# Mutating a Minibinder Against a MerR Family Regulator

The target is a MerR family transcriptional regulator from Oceanidesulfovibrio, possibly just one domain of it.

Target sequence: MRMSNHDSQHLPERTEFIVWTEFVERSGVPTARIGELIELGWIEPRTTEQGDYLFRVLDIVRARKLDRICRDFEISSIAGTIIMDLLDRVQEMERRIRQMERLLWDASEGTSGRP

The starting design is a helical minibinder of 69 residues: MSVAEEVRKKVAEGDKKAAIRALHDEARRLSEAAENAEDPLEQYFYVKEELRVVKEMLELIEELLEERR

The predicted pose of the binder on its target:
């Protein structure tokens, strides 16, 4: 039984893993698409000594979103990954901007008064 | 002609691919400017502008894809 759940903020890379059948069931993504994403290196499951795939639970949401984009716009998995990478870039820039705003607001008390 | 004017013109002409390329080039220039900025406030404004440009690029890509459906 693998029921362990730990706070990842204290430990690096404490990611829950699931097997192929559970990943397929929970993501709802067609197996052909999942195979394409593995071949592209967009999803990188671990391989057990017996050759079985172990997927990160974190990839369920990402795979589902990519599949929806590909189906909605009738595009290939490759084209979908390009769009997903741009969306990820937006999210990262938004996070970066929020961090800069916190630093600028905190630093403005005695160092900067520029607009 | 500013990049914003160039993009609007290319969109009006129906050439969204050219508009997307112009936005991509502008995003690259803004990213470089943000990396080279000496002043943290200046860097902040370049990153904000880069974000606006990338979002506009995504909007045009979505429009192109909708036209193909």
């Amino acid at each position: 039984m693998r029921m362990s759940n730990h706070d990842s903020q204290h430990l690096p890379e404490r990611t829950e893993f699931i097997v192929w059948t559970e990943f397929v069931e929970r993501s709802g993504v067609p197996t052909a698409r999942i195979g394409e994403l593995i071949e592209l290196g967009w999803i990188e499951p671990r391989t057990t000594e017996q050759g079985d795939y172990l997927f990160r639970v974190l990839d369920i949401v990402r795979a589902r979103k990519l599949d929806r984009i590909c189906r909605d716009f009738e595009i290939s998995s490759i084209a979908g990954t390009i769009i997903m990478d741009l969306l990820d870039r937006v999210q990262e820039m938004e996070r970066r901007i929020r961090q800069m705003e916190r630093l600028l607001w905190d630093a403005s008390e005695g160092t900067s008064g520029r607009p | 002609m500013s990049v914003a004017e160039e993009v609007r013109k290319k969109v009006a002409e129906g050439d969204k691919k050219a508009a997307i390329r112009a936005l991509h080039d502008e995003a690259r220039r803004l990213s470089e400017a943000a990396e080279n900025a000496e002043d943290p406030l200046e860097q902040y404004f370049y990153v904000k502008e880069e974000l606006r440009v990338v979002k506009e690029m995504l909007e045009l890509i979505e429009e192109l894809l909708e036209e193909r459906r």

The site is the target's helical stretch from Ile82 to Leu104, together with Phe73 and the loop beside it. Residues numbered up to 69 below are the binder's, and higher numbers are the target's. Mutations lie in the binder's third helix unless noted. All structures and binding outcomes come from computer prediction, not measurement.

## K9R, Y44R, V47Y and L65I

Tyr44 rests on Met100, Glu101 and Leu104 and hydrogen-bonds to Glu101. Val47 touches Ile97 and Met100, Leu65 touches Phe73, and Lys9, in helix 1, has no steady partner. Is this mutant a predicted downgrade from the starting design?

Result: Yes, a large one, with no reliable binding pose. Charge at 44 and bulk at 47 may disturb a hydrophobic patch, but neither is tested alone.

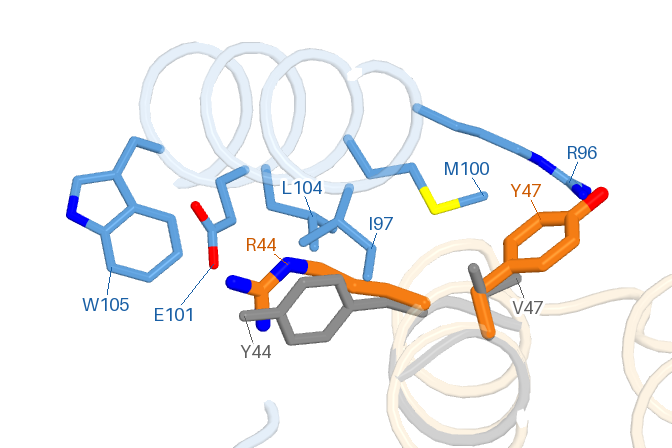
Y44R and V47Y overlaid on the starting pose near Ile97, Met100, Glu101 and Leu104, with old side chains gray, new ones orange and target residues blue. Here and below, any dashes link polar atoms that lie close in one sampled model; a bond that most other predictions lack is treated as absent in the text.

## Y44L, L51I and L65F

Leu51 nestles among Val90, Met93, Glu94 and Ile97, between the contacts of Tyr44 and Leu65. Is predicted binding lost with these mutations?

Result: Yes, it declines sharply, and the model cannot place the binder. All three replacements are hydrophobic, which suggests that shape, or Tyr44's hydrogen bond, also matters.

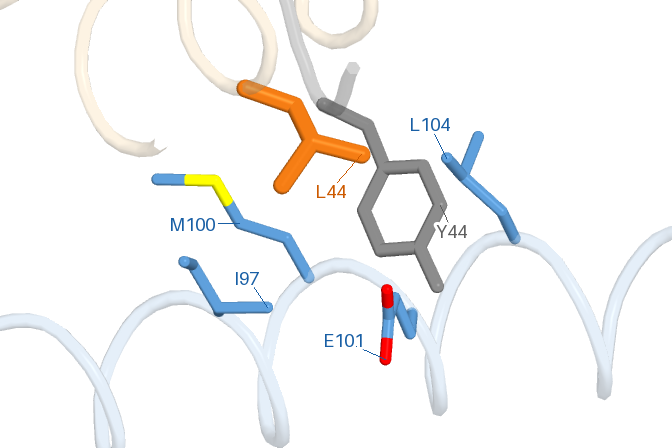
Y44L beside Ile97, Met100, Glu101 and Leu104.

## L65A

Leu65 lies against the Phe73 ring. Might this mutant be expected to bind more poorly?

Result: Yes, poorer binding is expected. Ala65 still touches Phe73, but Val54 loses Met93. A lone methyl group probably covers too little of the ring.

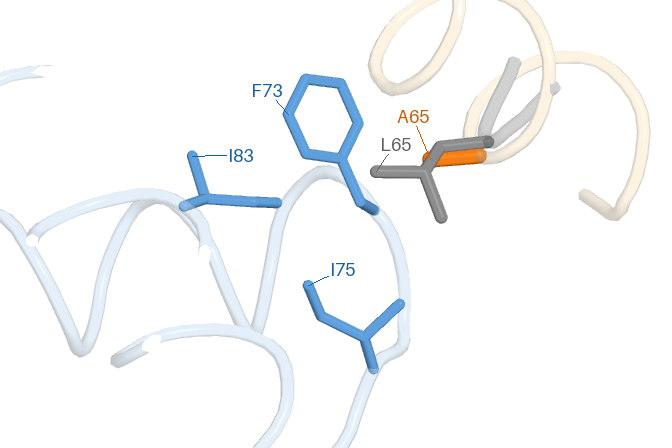
L65A beside Phe73, Ile75 and Ile83.

## V47W

Val47 sits against Ile97 and Met100. Does tryptophan cost any predicted binding?

Result: Yes, binding is lost in the prediction. Trp47 adds Met93 and Arg96, but at the far end Glu66 leaves Phe73, and Arg69 loses its packing and backbone hydrogen bond with Asp72. The large ring may tilt the helix.

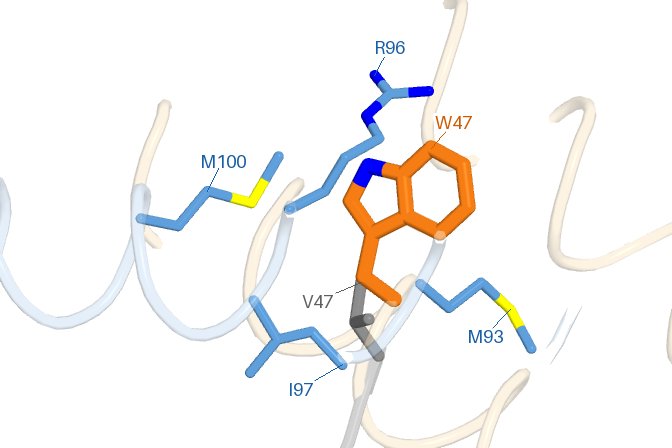
V47W among Met93, Arg96, Ile97 and Met100.

## F45V, E50Y and E66Y

Glu50 forms a salt bridge with Arg89 and touches Met93. Glu66 meets Phe73, while Phe45 has no steady target contact. What happens to predicted binding?

Result: It likely drops steeply, as no dependable pose emerges. Tyrosine cannot replace Glu50's charge, one plausible cause.

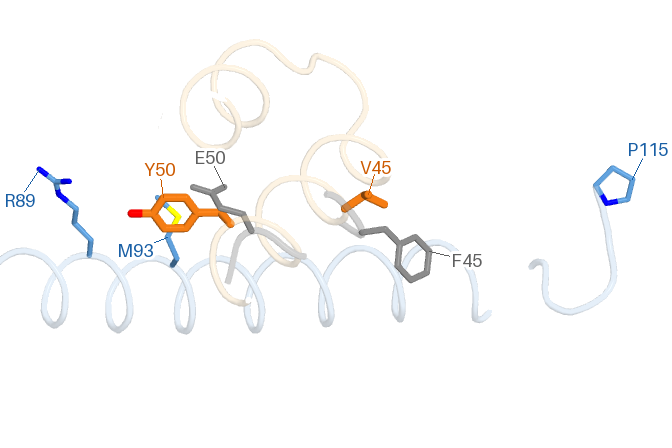
E50Y and F45V, with Arg89 and Met93.

## K48R, L51F and R68W

Lys48 leans on Ile97, Leu51 occupies its niche between Val90 and Ile97, and Arg68 grazes Ile75. Should this mutant be considered a predicted downgrade?

Result: Yes, a severe one, with its placement uncertain. A rigid ring may not fit where Leu51 does, though the other mutations could contribute.

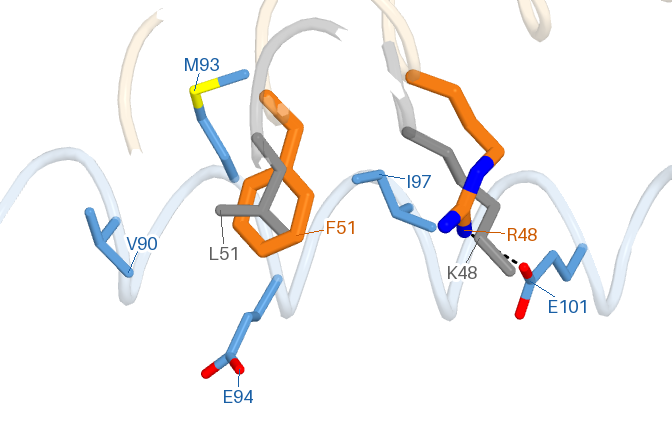
L51F and K48R near Val90, Met93, Glu94 and Ile97.

## A27Y, L51W and I61Y

Ala27, in helix 2, brushes Arg89. Leu51 sits mid-interface, and Ile61 contacts Ile83. Is modelled binding lost with three aromatic replacements?

Result: Yes, it falls heavily, and no convincing complex forms. The added bulk may hold the helices apart.

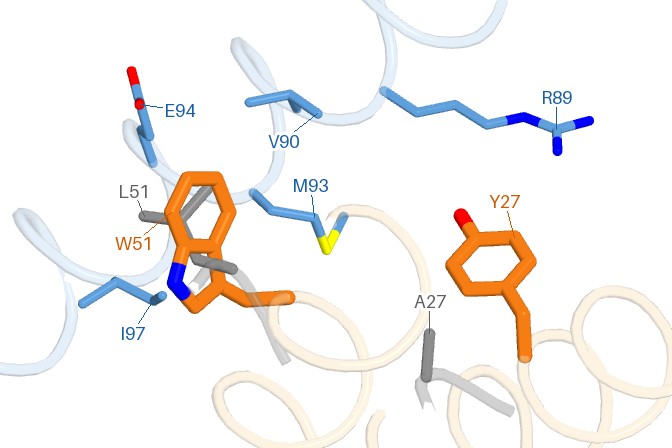
L51W and A27Y near Arg89, Val90, Met93, Glu94 and Ile97.

## L51I

Here only Leu51 changes, exchanging the side chain that meets Val90, Met93, Glu94 and Ile97 for its isomer. Might poorer binding be expected?

Result: Yes, far poorer, with no trustworthy pose. Isoleucine branches nearer the backbone, so the niche seems to need leucine's particular shape. This mutation could by itself explain the earlier result with Y44L and L65F.

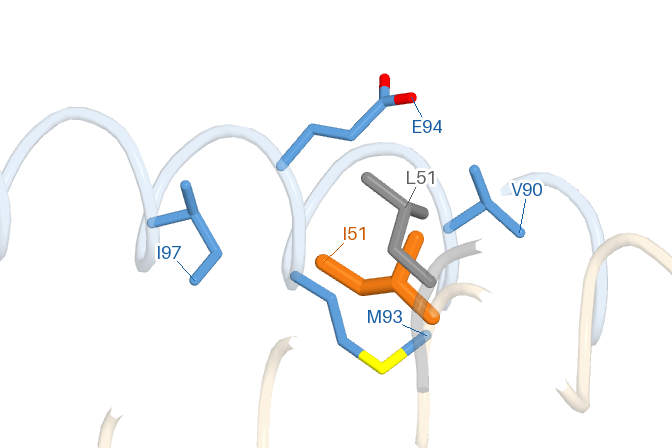
L51I among Val90, Met93, Glu94 and Ile97.

## H24F

His24, in helix 2, makes no steady contact with the target. Does phenylalanine cost any predicted binding?

Result: No, it gains, and this mutant becomes the best design so far. Phe24 also lacks a steady partner, while Val54 picks up Val90 and Arg69 stops packing against Asp72. These contacts do not clearly explain the gain.

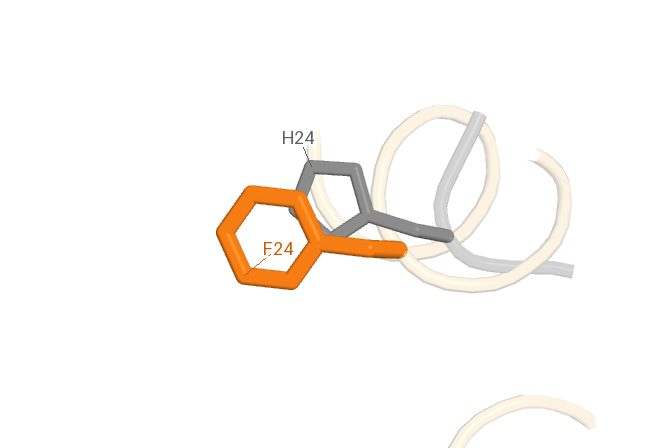
H24F, with no target residue near enough to draw.

## E35D, L51I and V54Y

In the H24F design, Glu35 of helix 2 forms a salt bridge with Arg96, and Val54 touches Val90 and Met93 alongside Leu51. What happens to predicted binding?

Result: It likely plunges, leaving the pose unresolved. L51I did this alone before, so little can be learned about its companions.

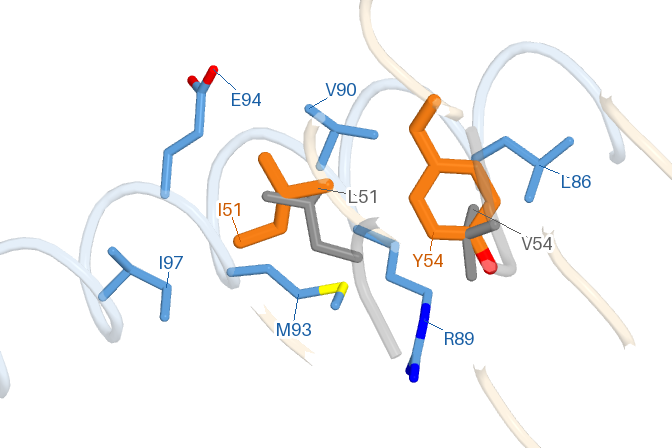
L51I and V54Y near Leu86, Val90, Met93 and Ile97.

## L41V, Y44F and K48P

Leu41 contacts Leu104, Tyr44 hydrogen-bonds to Glu101, and Lys48 rests on Ile97. Is this a predicted downgrade from the best design so far?

Result: Yes, a major one, without a credible pose. Proline tends to break helices and phenylalanine lacks tyrosine's hydroxyl, so either could be responsible.

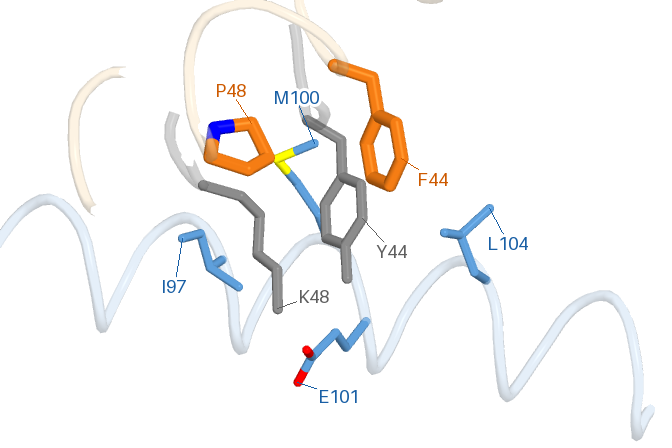
Y44F and K48P beside Ile97, Met100, Glu101 and Leu104.

## K9R, R28E, M57L and L65I

Lys9 and helix 2's Arg28 have no steady target partners. Met57 touches Leu86, and Leu65 touches Phe73. Is predicted binding lost?

Result: No, it is gained, and all four mutations carry forward. Ile65 reaches both Phe73 and Ile75, Leu57 keeps Leu86, Glu28 just grazes Arg89, and Arg9 stays clear. Phe24 and Val54 now meet Leu86, and Val54 also meets Arg89. Fuller packing and less repulsion near Arg89 may help, though no mutation can be singled out. K9R and L65I also appeared in the first mutant, which points to Y44R or V47Y as the trouble there.

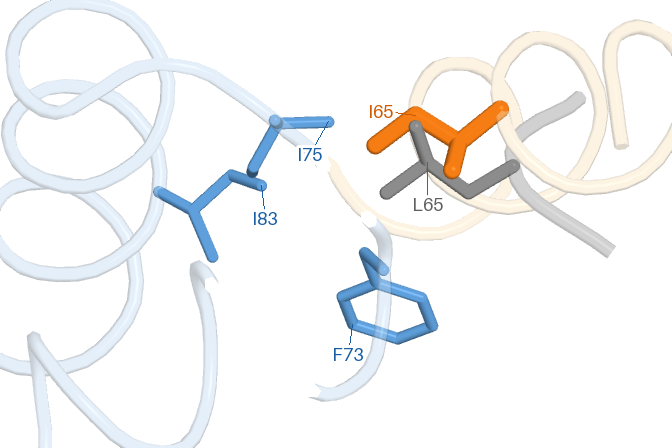
L65I beside Phe73, Ile75 and Ile83.

## E35Q, E50R and K55A

Glu35 pairs with Arg96, Glu50 with Arg89, and Lys55 with Glu94 while also touching Val90. Might this mutant be expected to bind more poorly?

Result: Yes, much more poorly, and no pose is well supported. Removing three salt bridges and facing Arg89 with another arginine probably spoils the charge match.

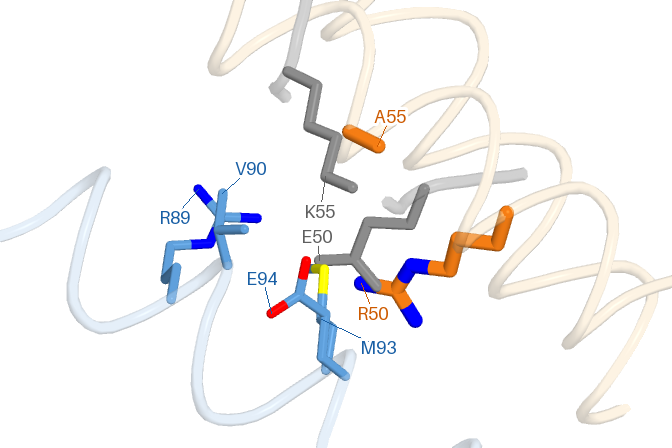
E50R and K55A near Arg89, Val90, Met93 and Glu94.

## S31R, L57H, L58W and I61V

Ser31, in helix 2, skims Arg89. Leu57 contacts Leu86, Leu58 contacts Leu86 and Leu87, and Ile61 contacts Ile83. Do these mutations cost predicted binding?

Result: Yes, a great deal, and the binder finds no clear position. Changing polarity and size across this aliphatic patch may disrupt it, and Arg31 may repel Arg89.

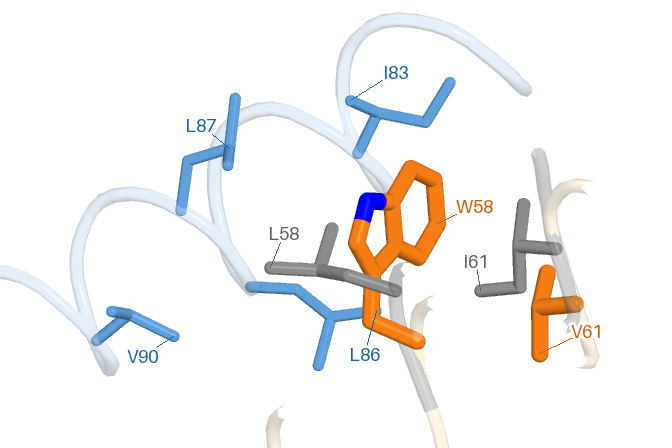
L58W and I61V near Ile83, Leu86, Leu87 and Val90.

## Y44E, V47G and E66Q

Tyr44 retains its contacts around Glu101, Val47 now touches Met93, Ile97 and Met100, and Glu66 only brushes Phe73. What happens to predicted binding?

Result: It likely falls a long way, with no reliable pose. Glu44 would face a like charge, while glycine removes packing and tends to loosen a helix.

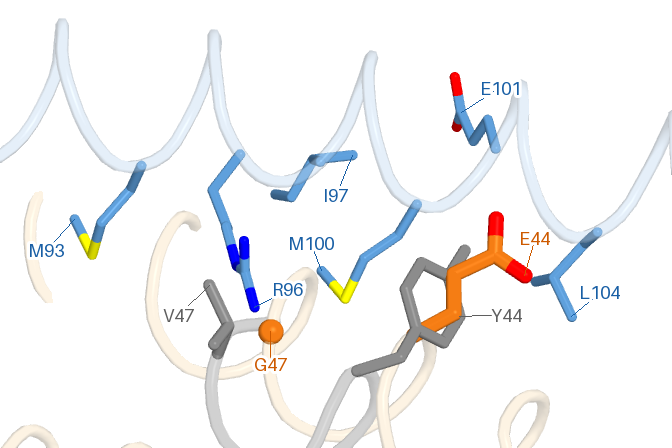
Y44E and V47G near Met93, Ile97, Met100, Glu101 and Leu104.

## Y44L, V47I, E50Y and I61M

Tyr44 and Val47 flank Met100, Glu50 pairs with Arg89, and Ile61 meets Ile83. Should this count as a predicted downgrade?

Result: Yes, a large one, and the complex is uncertain. Losing the polar links to Glu101 and Arg89 may matter, although neither loss is isolated.

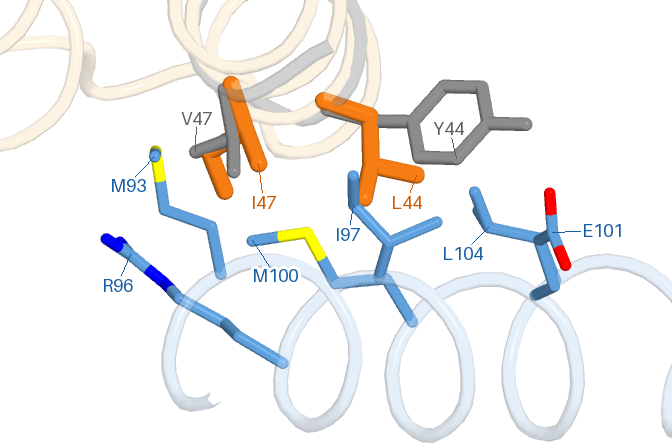
V47I and Y44L overlaid on the earlier design's pose near Met93, Ile97, Met100 and Glu101.

## F24I, E28S, L51V and E66R

Phe24 touches Leu86 and Leu51 fills its niche, while Glu28 and Glu66 lightly contact Arg89 and Phe73, respectively. Is modelled binding lost?

Result: Yes, it declines greatly, though a pose remains. Val51 keeps only Met93 and Ile97, Ile24 and Ser28 have no steady partners, and Arg66 still grazes Phe73. Val47 loses Met93, Val54 loses Leu86, and Ala27's backbone loses a hydrogen bond to Arg89. Valine's shorter reach fits a need for leucine's shape, but the other mutations may share the blame.

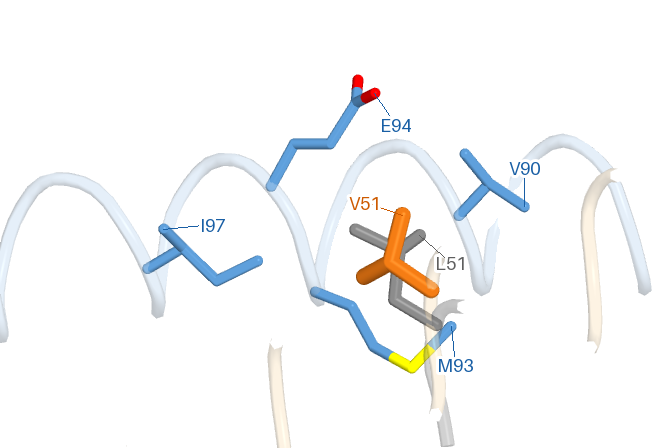
L51V among Val90, Met93, Glu94 and Ile97.

## A22L, P40L and L60V

Ala22 in helix 2, Pro40 and Leu60 all lack steady target contacts. Might this mutant be expected to bind more poorly?

Result: No, it should bind better, and all three mutations are kept. Leu40 lies against Met100, Leu103 and Leu104, while Leu22 and Val60 gain no steady partners. Extending the hydrophobic interface is the likeliest reason, though P40L is not tested alone.

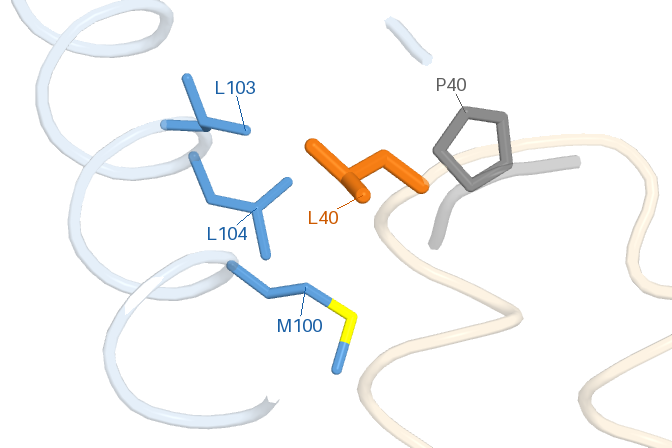
P40L beside Met100, Leu103 and Leu104.

## The final design

The best design overall combines K9R, A22L, H24F, R28E, P40L, M57L, L60V and L65I. It has a confidently modelled interface and is predicted to bind far better than the start.

Final sequence: MSVAEEVRRKVAEGDKKAAIRLLFDEAERLSEAAENAEDLLEQYFYVKEELRVVKELLEVIEELIEERR

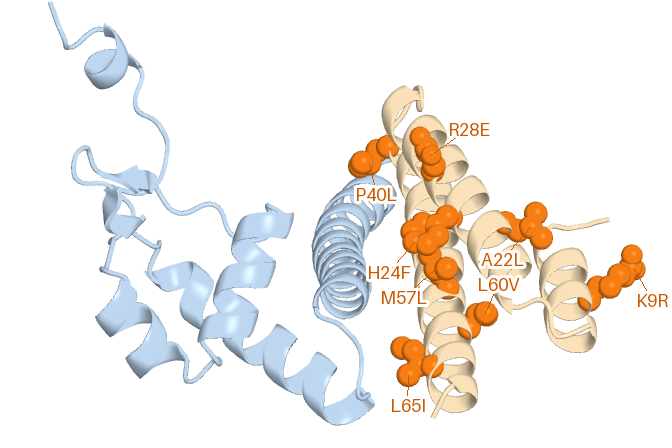
The final complex, with the target pale blue, the binder pale orange and side chains that differ from the start as orange spheres.

## What this target wants from a binder

The predictions favor a long helix laid along the target's hydrophobic stripe. At its center, position 51 needs leucine, since even isoleucine is heavily penalized. Compact Val47 and Val54 flank it. Leu40, Leu41 and Tyr44 cover the patch around Met100 and Leu104, while Leu57, Leu58, Ile61 and helix 2's Phe24 cover Ile83, Leu86 and Leu87. Position 65 does best with a sizeable aliphatic side chain against Phe73.

The favored designs also keep Glu50 with Arg89, Lys55 with Glu94, and Tyr44's hydrogen bond to Glu101, though these are tested only in combinations. The predictions argue against tryptophan at 47 and alanine at 65 and, more tentatively, against aromatic bulk at 51, like charges facing each other, and proline or glycine in the middle of the binding helix.